# Reading the interface of a minibinder for a bacterial NUDIX protein

Target, a bacterial NUDIX family protein: MRDWFVGGAVIQAGSLAANNSAGSNPASLQDAGQAGDAAQAPSGLLLVENLRQNGKSDWTTPGGVIDPGETLLSGLTREVREETGLDVLRWSGLLYEILVEAPGLNWRLRVEVHLALEVHGEVTLGHDPDGIVISSDWVSPQVCAERLRHAQPWVREPLMEWMTERFESPREFVYELHGDAPHDVSVTRK

Starting design, a 64-residue minibinder: SEEIEDAFREFVSDMPEYMFFRKALKDARTSGDEAERAEGRAFVDQLMELYKPDFEAWLEEQKQ

This is the structural model for those sequences.
């Protein structure tokens, strides 16, 4: 049984340093927000588009597999920088966990999704040497639902529930993947 | 061969576990660090051996 450990990052536009640095000075933030920052500032949650080897693509939050010897947050910080160019300086905490059991395929997956609290930089692509991340977008809940419509249920459902409910205590989402042939499987939420 | 490896990369792309493999698949071809390329190539070779029966069955289905 192979065990996989993955980190996912929820990065909201409000966590960007340009938006946050004005927050420690309310008058400055108020002036910037009123004068025209609405036209310039991104809003929503960051998704990235991943190119697959077969030419298809899929959207996810930034993140990836945590390497042996990394803590989850150090690995997630690295993945975000590689994929988006953004530096996450502070993490607010765990939003949710995802557990996927695939006994017929002999693996298990644990995902921790964390909220970025303080983020520096601007999104820049092409820092991953392989070009897997080919685009990014700051999305509303409606656009997020559409971008994730073909994603695995364990990618789509927890994120959409969090965006809708904004639950304050971490949730656990559990899925079982049924089947013993990798292209002939089905998924149930437990 | 490169043609077989390309087909294998297509085979794995729709698997639910694809995300576990995508970094190694990338590193094997494109990492600037030779140690990462070597690790990626070894992992891809192990993967091709692990999935060989499923991959061969998938290849037969593509001929239909």
């Amino acid at each position: 049984m192979r065990d996989w450990f993955v980190g996912g990052a929820v990065i909201q536009a409000g966590s960007l340093a340009a938006n946050n640095s004005a927050g420690s000075n309310p008058a400055s933030l108020q002036d910037a927000g009123q004068a025209g920052d609405a036209a310039q500032a991104p809003s929503g949650l960051l998704l990235v588009e991943n190119l697959r080897q077969n030419g298809k693509s899929d959207w996810t939050t930034p993140g990836g597999v945590i390497d042996p010897g990394e803590t989850l947050l150090s690995g997630l910080t690295r993945e975000v920088r590689e994929e988006t160019g953004l530096d996450v300086l502070r993490w607010s905490g765990l939003l949710y966990e995802i557990l996927v059991e695939a006994p017929g395929l002999n693996w298990r997956l644990r995902v921790e999704v964390h909220l970025a609290l303080e983020v520096h930089g601007e999104v820049t692509l092409g820092h991953d040497p392989d070009g897997i991340v080919i685009s990014s977008d700051w999305v509303s809940p409606q656009v997020c639902a559409e971008r994730l419509r073909h994603a695995q249920p364990w990618v789509r459902e927890p994120l959409m529930e969090w965006m809708t409910e904004r639950f304050e205590s971490p949730r656990e989402f559990v899925y079982e993947l049924h089947g013993d042939a990798p292209h002939d499987v089905s998924v149930t939420r437990k | 061969s490169e043609e077989i490896e390309d087909a294998f990369r297509e085979f794995v792309s729709d698997m639910p576990e694809y995300m576990f493999f995508r970094k190694a698949l990338k590193d094997a071809r494109t990492s600037g660090d030779e140690a990462e390329r070597a690790e990626g190539r070894a992992f891809v070779d192990q993967l091709m051996e692990l999935y060989k029966p499923d991959f061969e069955a998938w290849l037969e289905e593509q001929k239909q």

The site on the target includes strand residues Arg2, Trp4, Arg52, Trp107 and Leu109, helical Leu105 and Trp154, and loops bearing Gln53, Asp67, Asp130 and Asp180 through His183. The binder has three helices.

Every structure and binding change here comes from a computed assessment of the variant, not from measurement. Each candidate makes substitutions in the incumbent, the best binder so far, and is compared with it.

## E17D/F20D

Problem: In binder helix 2, Glu17 hydrogen-bonds to and lies against target Trp107, while Phe20 rests on target Trp4, Trp107 and Leu109. What happens if both become aspartate?

Solution: Predicted affinity falls sharply, and the incumbent stays. The candidate cannot be placed reliably on the target. A charge facing that hydrophobic patch is a likely cause, though the substitutions are not separated.

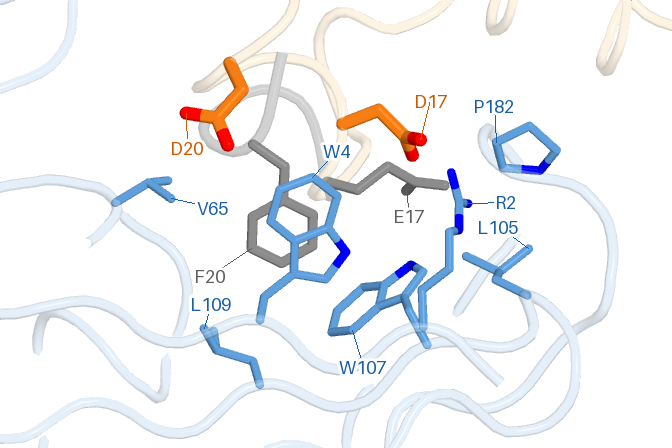
E17D/F20D laid onto the earlier pose near target Trp4, Trp107 and Leu109, with old side chains gray, new ones orange and target residues blue. Here and below, any dashes link polar atoms that lie close in one sampled model; the text counts only contacts that most of the models share.

## M15G

Problem: Met15, in the loop after binder helix 1, leans on target Pro182. What does removing its side chain do?

Solution: Predicted binding is greatly improved, and M15G is carried forward. Gly15 only grazes target Gln152 and Pro182, but the pose shifts. Binder Arg22 gains a salt bridge to target Asp130 and binder Lys23 reaches target Trp4, while binder Phe11 leaves target His183. Glycine's small size and flexibility may let the helices settle better.

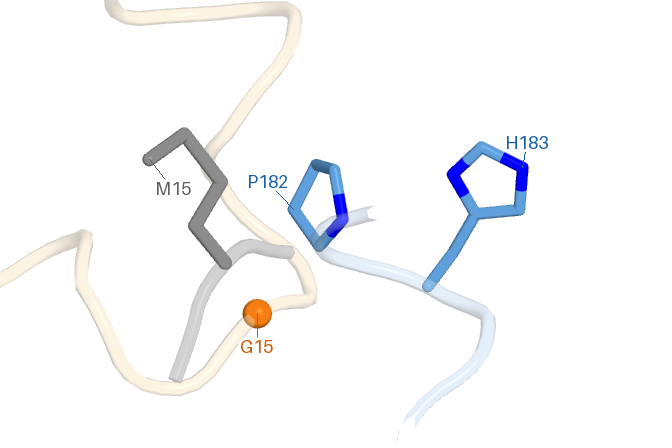
M15G beside target Pro182 and His183.

## V12I

Problem: Val12, in binder helix 1, just brushes target Pro182. Does a slightly longer side chain matter?

Solution: Predicted binding is essentially unchanged, so valine stays. Ile12 is just as marginal a neighbor of Pro182, suggesting that this position contributes little.

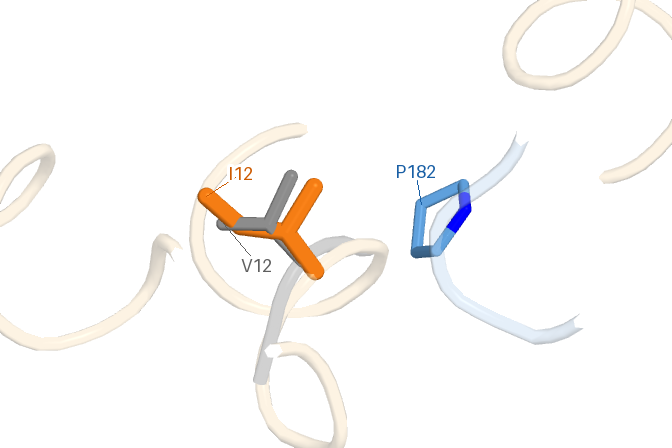
V12I near target Pro182.

## F11L

Problem: Phe11, also in binder helix 1, sits against target Pro182. How does leucine compare?

Solution: Predicted affinity is much lower, and the candidate is dropped. Leu11 makes no consistent target contact, and binder Ala24 loses target Trp4. Aromatic faces stack well on proline, which may explain why hydrophobicity alone is insufficient.

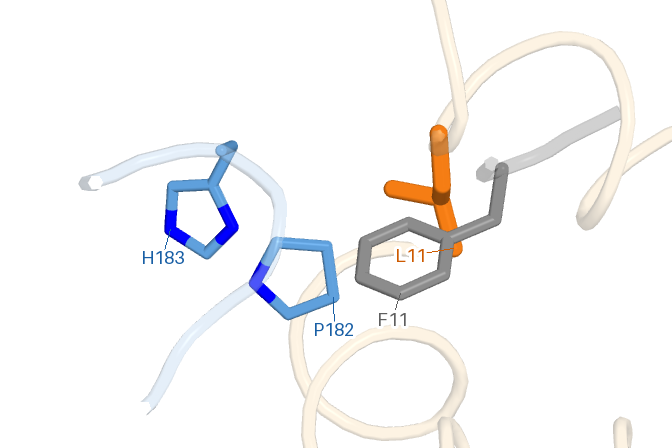
F11L with target Pro182 and His183.

## P16E/K26R

Problem: Binder loop residue Pro16 nestles against target Trp107, Trp154 and Leu177. Lys26, in helix 2, forms a salt bridge with target Asp130. What follows from glutamate and arginine, respectively?

Solution: Predicted binding is strongly reduced, and neither is kept. Glu16 retains proline's partners and adds a hydrogen bond to target Gln152. Arg26 keeps the bridge and lies along target Pro129 and Asp130. However, binder Lys23 and Ala24 lose target Trp4. Trading a rigid proline for a charge in nonpolar surroundings may be the cost, but the pair leaves this uncertain.

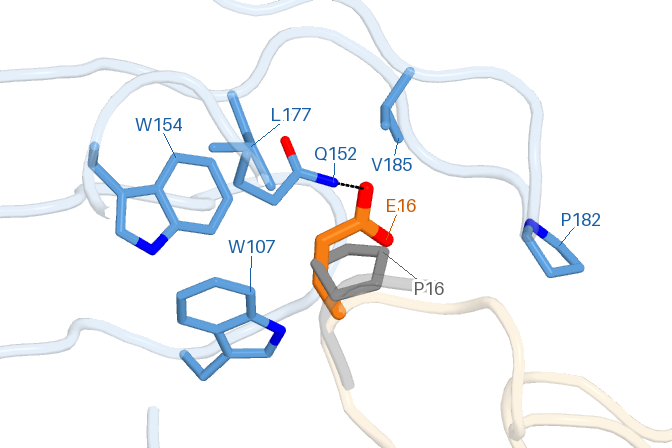
P16E among target Trp107, Gln152, Trp154 and Leu177.

## G40W/F43W

Problem: In binder helix 3, Gly40 hardly reaches target Arg2, while Phe43 contacts target Arg2, Trp4 and Trp107. How do tryptophans fare at both positions?

Solution: Predicted affinity drops steeply, leaving the incumbent in place. Both indoles meet Arg2 and Trp4, but position 43 loses Trp107, and binder Lys23 and Ala24 lose Trp4. The added bulk probably crowds helix 2 away.

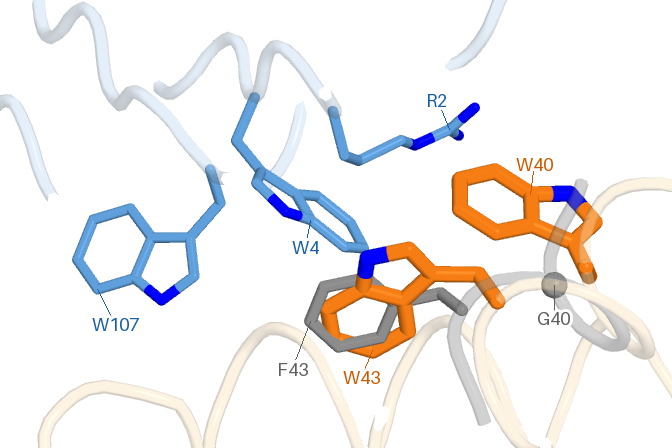
G40W/F43W facing target Arg2, Trp4 and Trp107.

## Y18D/Y51W

Problem: Tyr18, in binder helix 2, rests on target Arg52 and hydrogen-bonds to the backbone of target Gln53. Tyr51, in helix 3, touches target Leu105, Ala181 and Pro182. What if they become aspartate and tryptophan?

Solution: Predicted affinity rises, making this candidate the incumbent. Asp18 forms a salt bridge with Arg52, and Trp51 keeps tyrosine's partners while extending to target Asp180. Charge pairing and a broader ring are both plausible contributors, and neither can be credited alone.

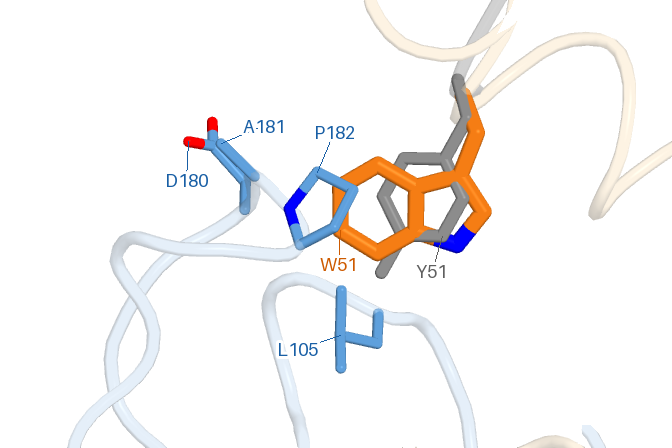
Y51W beside target Leu105, Asp180, Ala181 and Pro182.

## F43I

Problem: In the new incumbent, binder Phe43 lies against target Arg2 and Trp4. What does isoleucine do here?

Solution: Predicted binding is reduced, so phenylalanine remains. Ile43 touches the same residues, but binder Lys23, Glu39 and Leu50 lose target Trp4, Arg2 and Leu105, respectively. A flat ring may fit arginine and tryptophan better than a branched chain does.

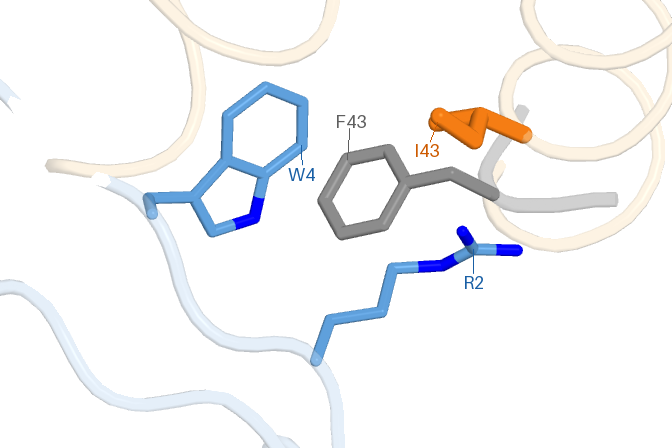
F43I next to target Arg2 and Trp4.

## R9L/E17S

Problem: Arg9, in binder helix 1, contacts target Gln53. Binder Glu17 still lies against and hydrogen-bonds to target Trp107. What comes of replacing these charges with leucine and serine?

Solution: Predicted affinity is higher, and both substitutions join the incumbent. Leu9 still meets Gln53, and Ser17 keeps the hydrogen bond with less bulk. Binder Phe11 regains target His183, including a backbone hydrogen bond. A small, neutral polar group may suit the surroundings of Trp107, although Leu9 could equally be responsible.

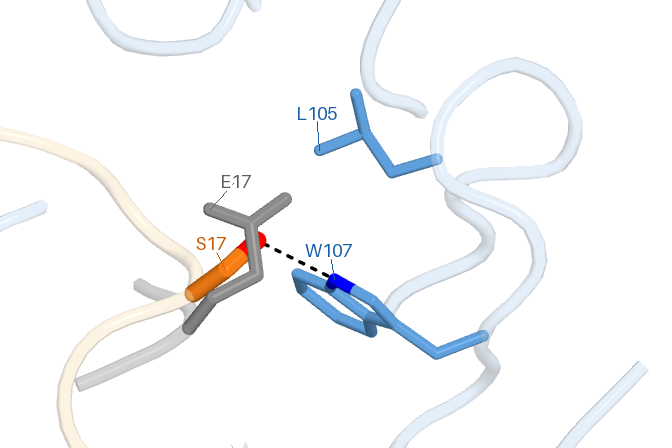
E17S near target Leu105 and Trp107.

## D6H/F20D

Problem: Asp6, in binder helix 1, scarcely contacts target Gln53, while binder Phe20 covers target Trp4, Trp107 and Leu109. What is the effect of histidine at 6 and aspartate at 20?

Solution: Predicted binding is drastically reduced, and the candidate is discarded. Again no reliable pose emerges. F20D is common to both such cases, which suggests that Phe20 is an anchor, though it is never changed alone.

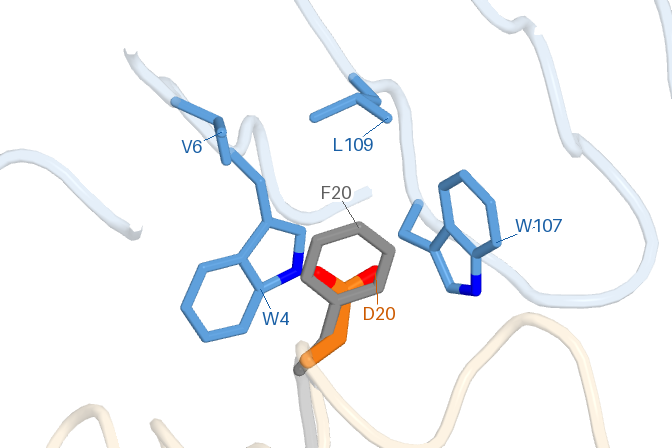
F20D laid onto the earlier pose by target Trp4, Val6, Trp107 and Leu109.

## E36K

Problem: Glu36, in binder helix 3, rests on target Pro68. What does reversing its charge do?

Solution: Predicted affinity holds about level, and the incumbent stands. Lys36 trades Pro68 for a salt bridge with target Asp67. An ion pair at the rim may gain little over contact with water.

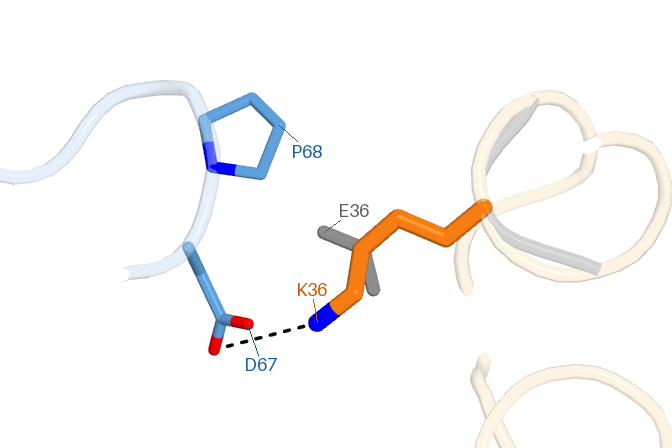
E36K near target Asp67 and Pro68.

## S17F/M19F

Problem: In binder helix 2, Ser17 hydrogen-bonds to target Trp107 and Met19 touches target Val65. How does phenylalanine at each change things?

Solution: Predicted affinity falls a long way, so both are set aside. Phe17 meets target Leu105, Trp107 and Leu177 but cannot keep the hydrogen bond, and Phe19 meets target Gly64 and Val65. Binder Gln46 loses target Asn106, and binder Asp54 loses target Pro182, hinting that the added bulk displaces helix 3.

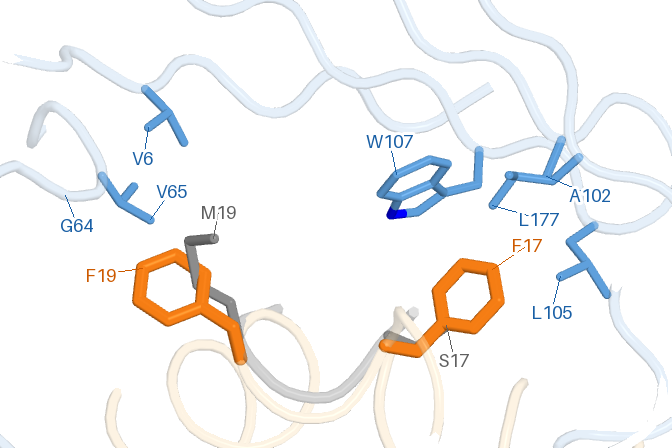
S17F/M19F among target Gly64, Val65, Leu105, Trp107 and Leu177.

## S13T/W51I

Problem: Ser13, in binder helix 1, touches target Asn54. Binder Trp51 spans target Leu105, Ala181 and Pro182 and hydrogen-bonds to the backbone of target Asp180. How do threonine and isoleucine compare?

Solution: The candidate has lower predicted affinity and is not adopted. Thr13 adds contact with target Arg52 and a backbone hydrogen bond with target His183. Ile51 touches Asp180 and Pro182 but loses Leu105, Ala181 and the hydrogen bond. Losing the indole probably outweighs any benefit from threonine.

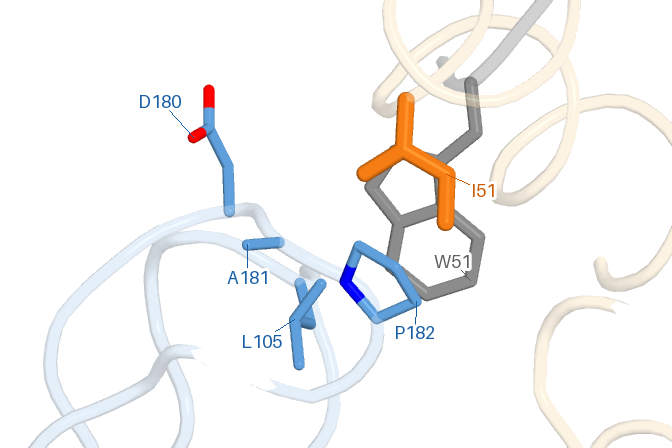
W51I with target Leu105, Asp180, Ala181 and Pro182.

## V12L/E36D

Problem: Binder Val12 now skims target His183, and binder Glu36 lies on target Pro68. What do leucine and aspartate bring?

Solution: Predicted binding is about the same, and neither is carried forward. Leu12 only brushes target Pro182 and His183, and Asp36 hardly reaches Pro68. Both positions again appear peripheral.

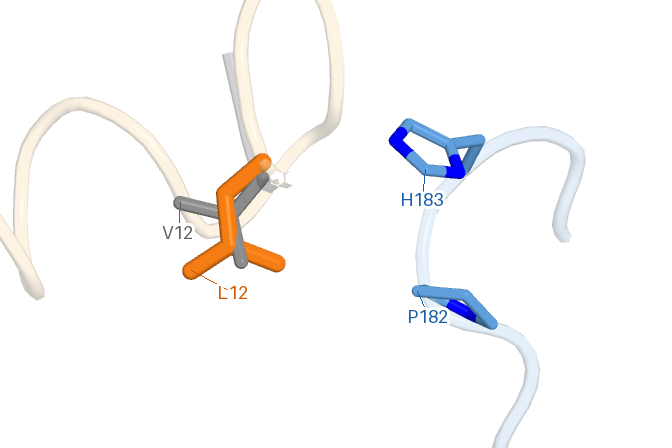
V12L near target Pro182 and His183.

## R22I/F43L

Problem: Arg22, in binder helix 2, leans on target Ile132, and binder Phe43 contacts target Arg2, Trp4 and Trp107. What if they become isoleucine and leucine?

Solution: Predicted affinity is far lower, and the incumbent is retained. Ile22 only grazes Ile132 and target Arg52, Leu43 loses Trp107, and binder Lys26 loses its salt bridge to target Asp130. The result fits a preference for phenylalanine at 43, but shortening residue 22 may also contribute.

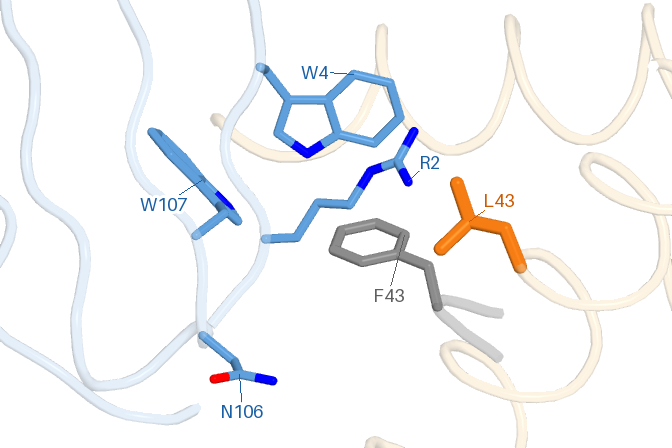
F43L beside target Arg2, Trp4, Asn106 and Trp107.

## What this target wants from a binder

The best design carries R9L/M15G/E17S/Y18D/Y51W, with a confidently modelled interface and much higher predicted affinity than the start.

Final sequence: SEEIEDAFLEFVSDGPSDMFFRKALKDARTSGDEAERAEGRAFVDQLMELWKPDFEAWLEEQKQ

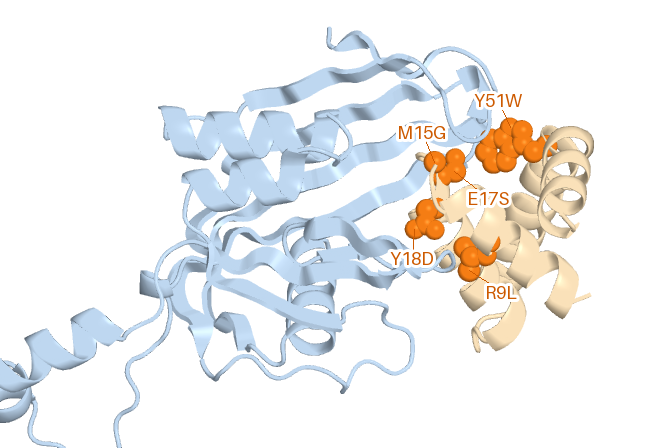
The final complex, with the target pale blue, the binder pale orange and side chains that differ from the start as orange spheres.

The predictions favor aromatic binder residues at the core: Phe20 on target Trp4, Trp107 and Leu109, Phe43 on target Arg2, Trp4 and Trp107, and Phe11 and Trp51 around target Pro182. In the binder loop they favor glycine at 15, the only substitution shown to help on its own, and probably proline at 16.

With evidence only from paired substitutions, they also favor leucine at 9, a small hydrogen-bonding residue at 17, and aspartate at 18 facing target Arg52. Binder positions 12 and 36 tolerate the changes tried.

They argue against aspartate at 20, aliphatic replacements at 11, 43 or 51, and added bulk at 17 and 19 together or 40 and 43 together. New contacts often fail to raise predicted affinity, especially when the binder's hold on target Trp4 loosens.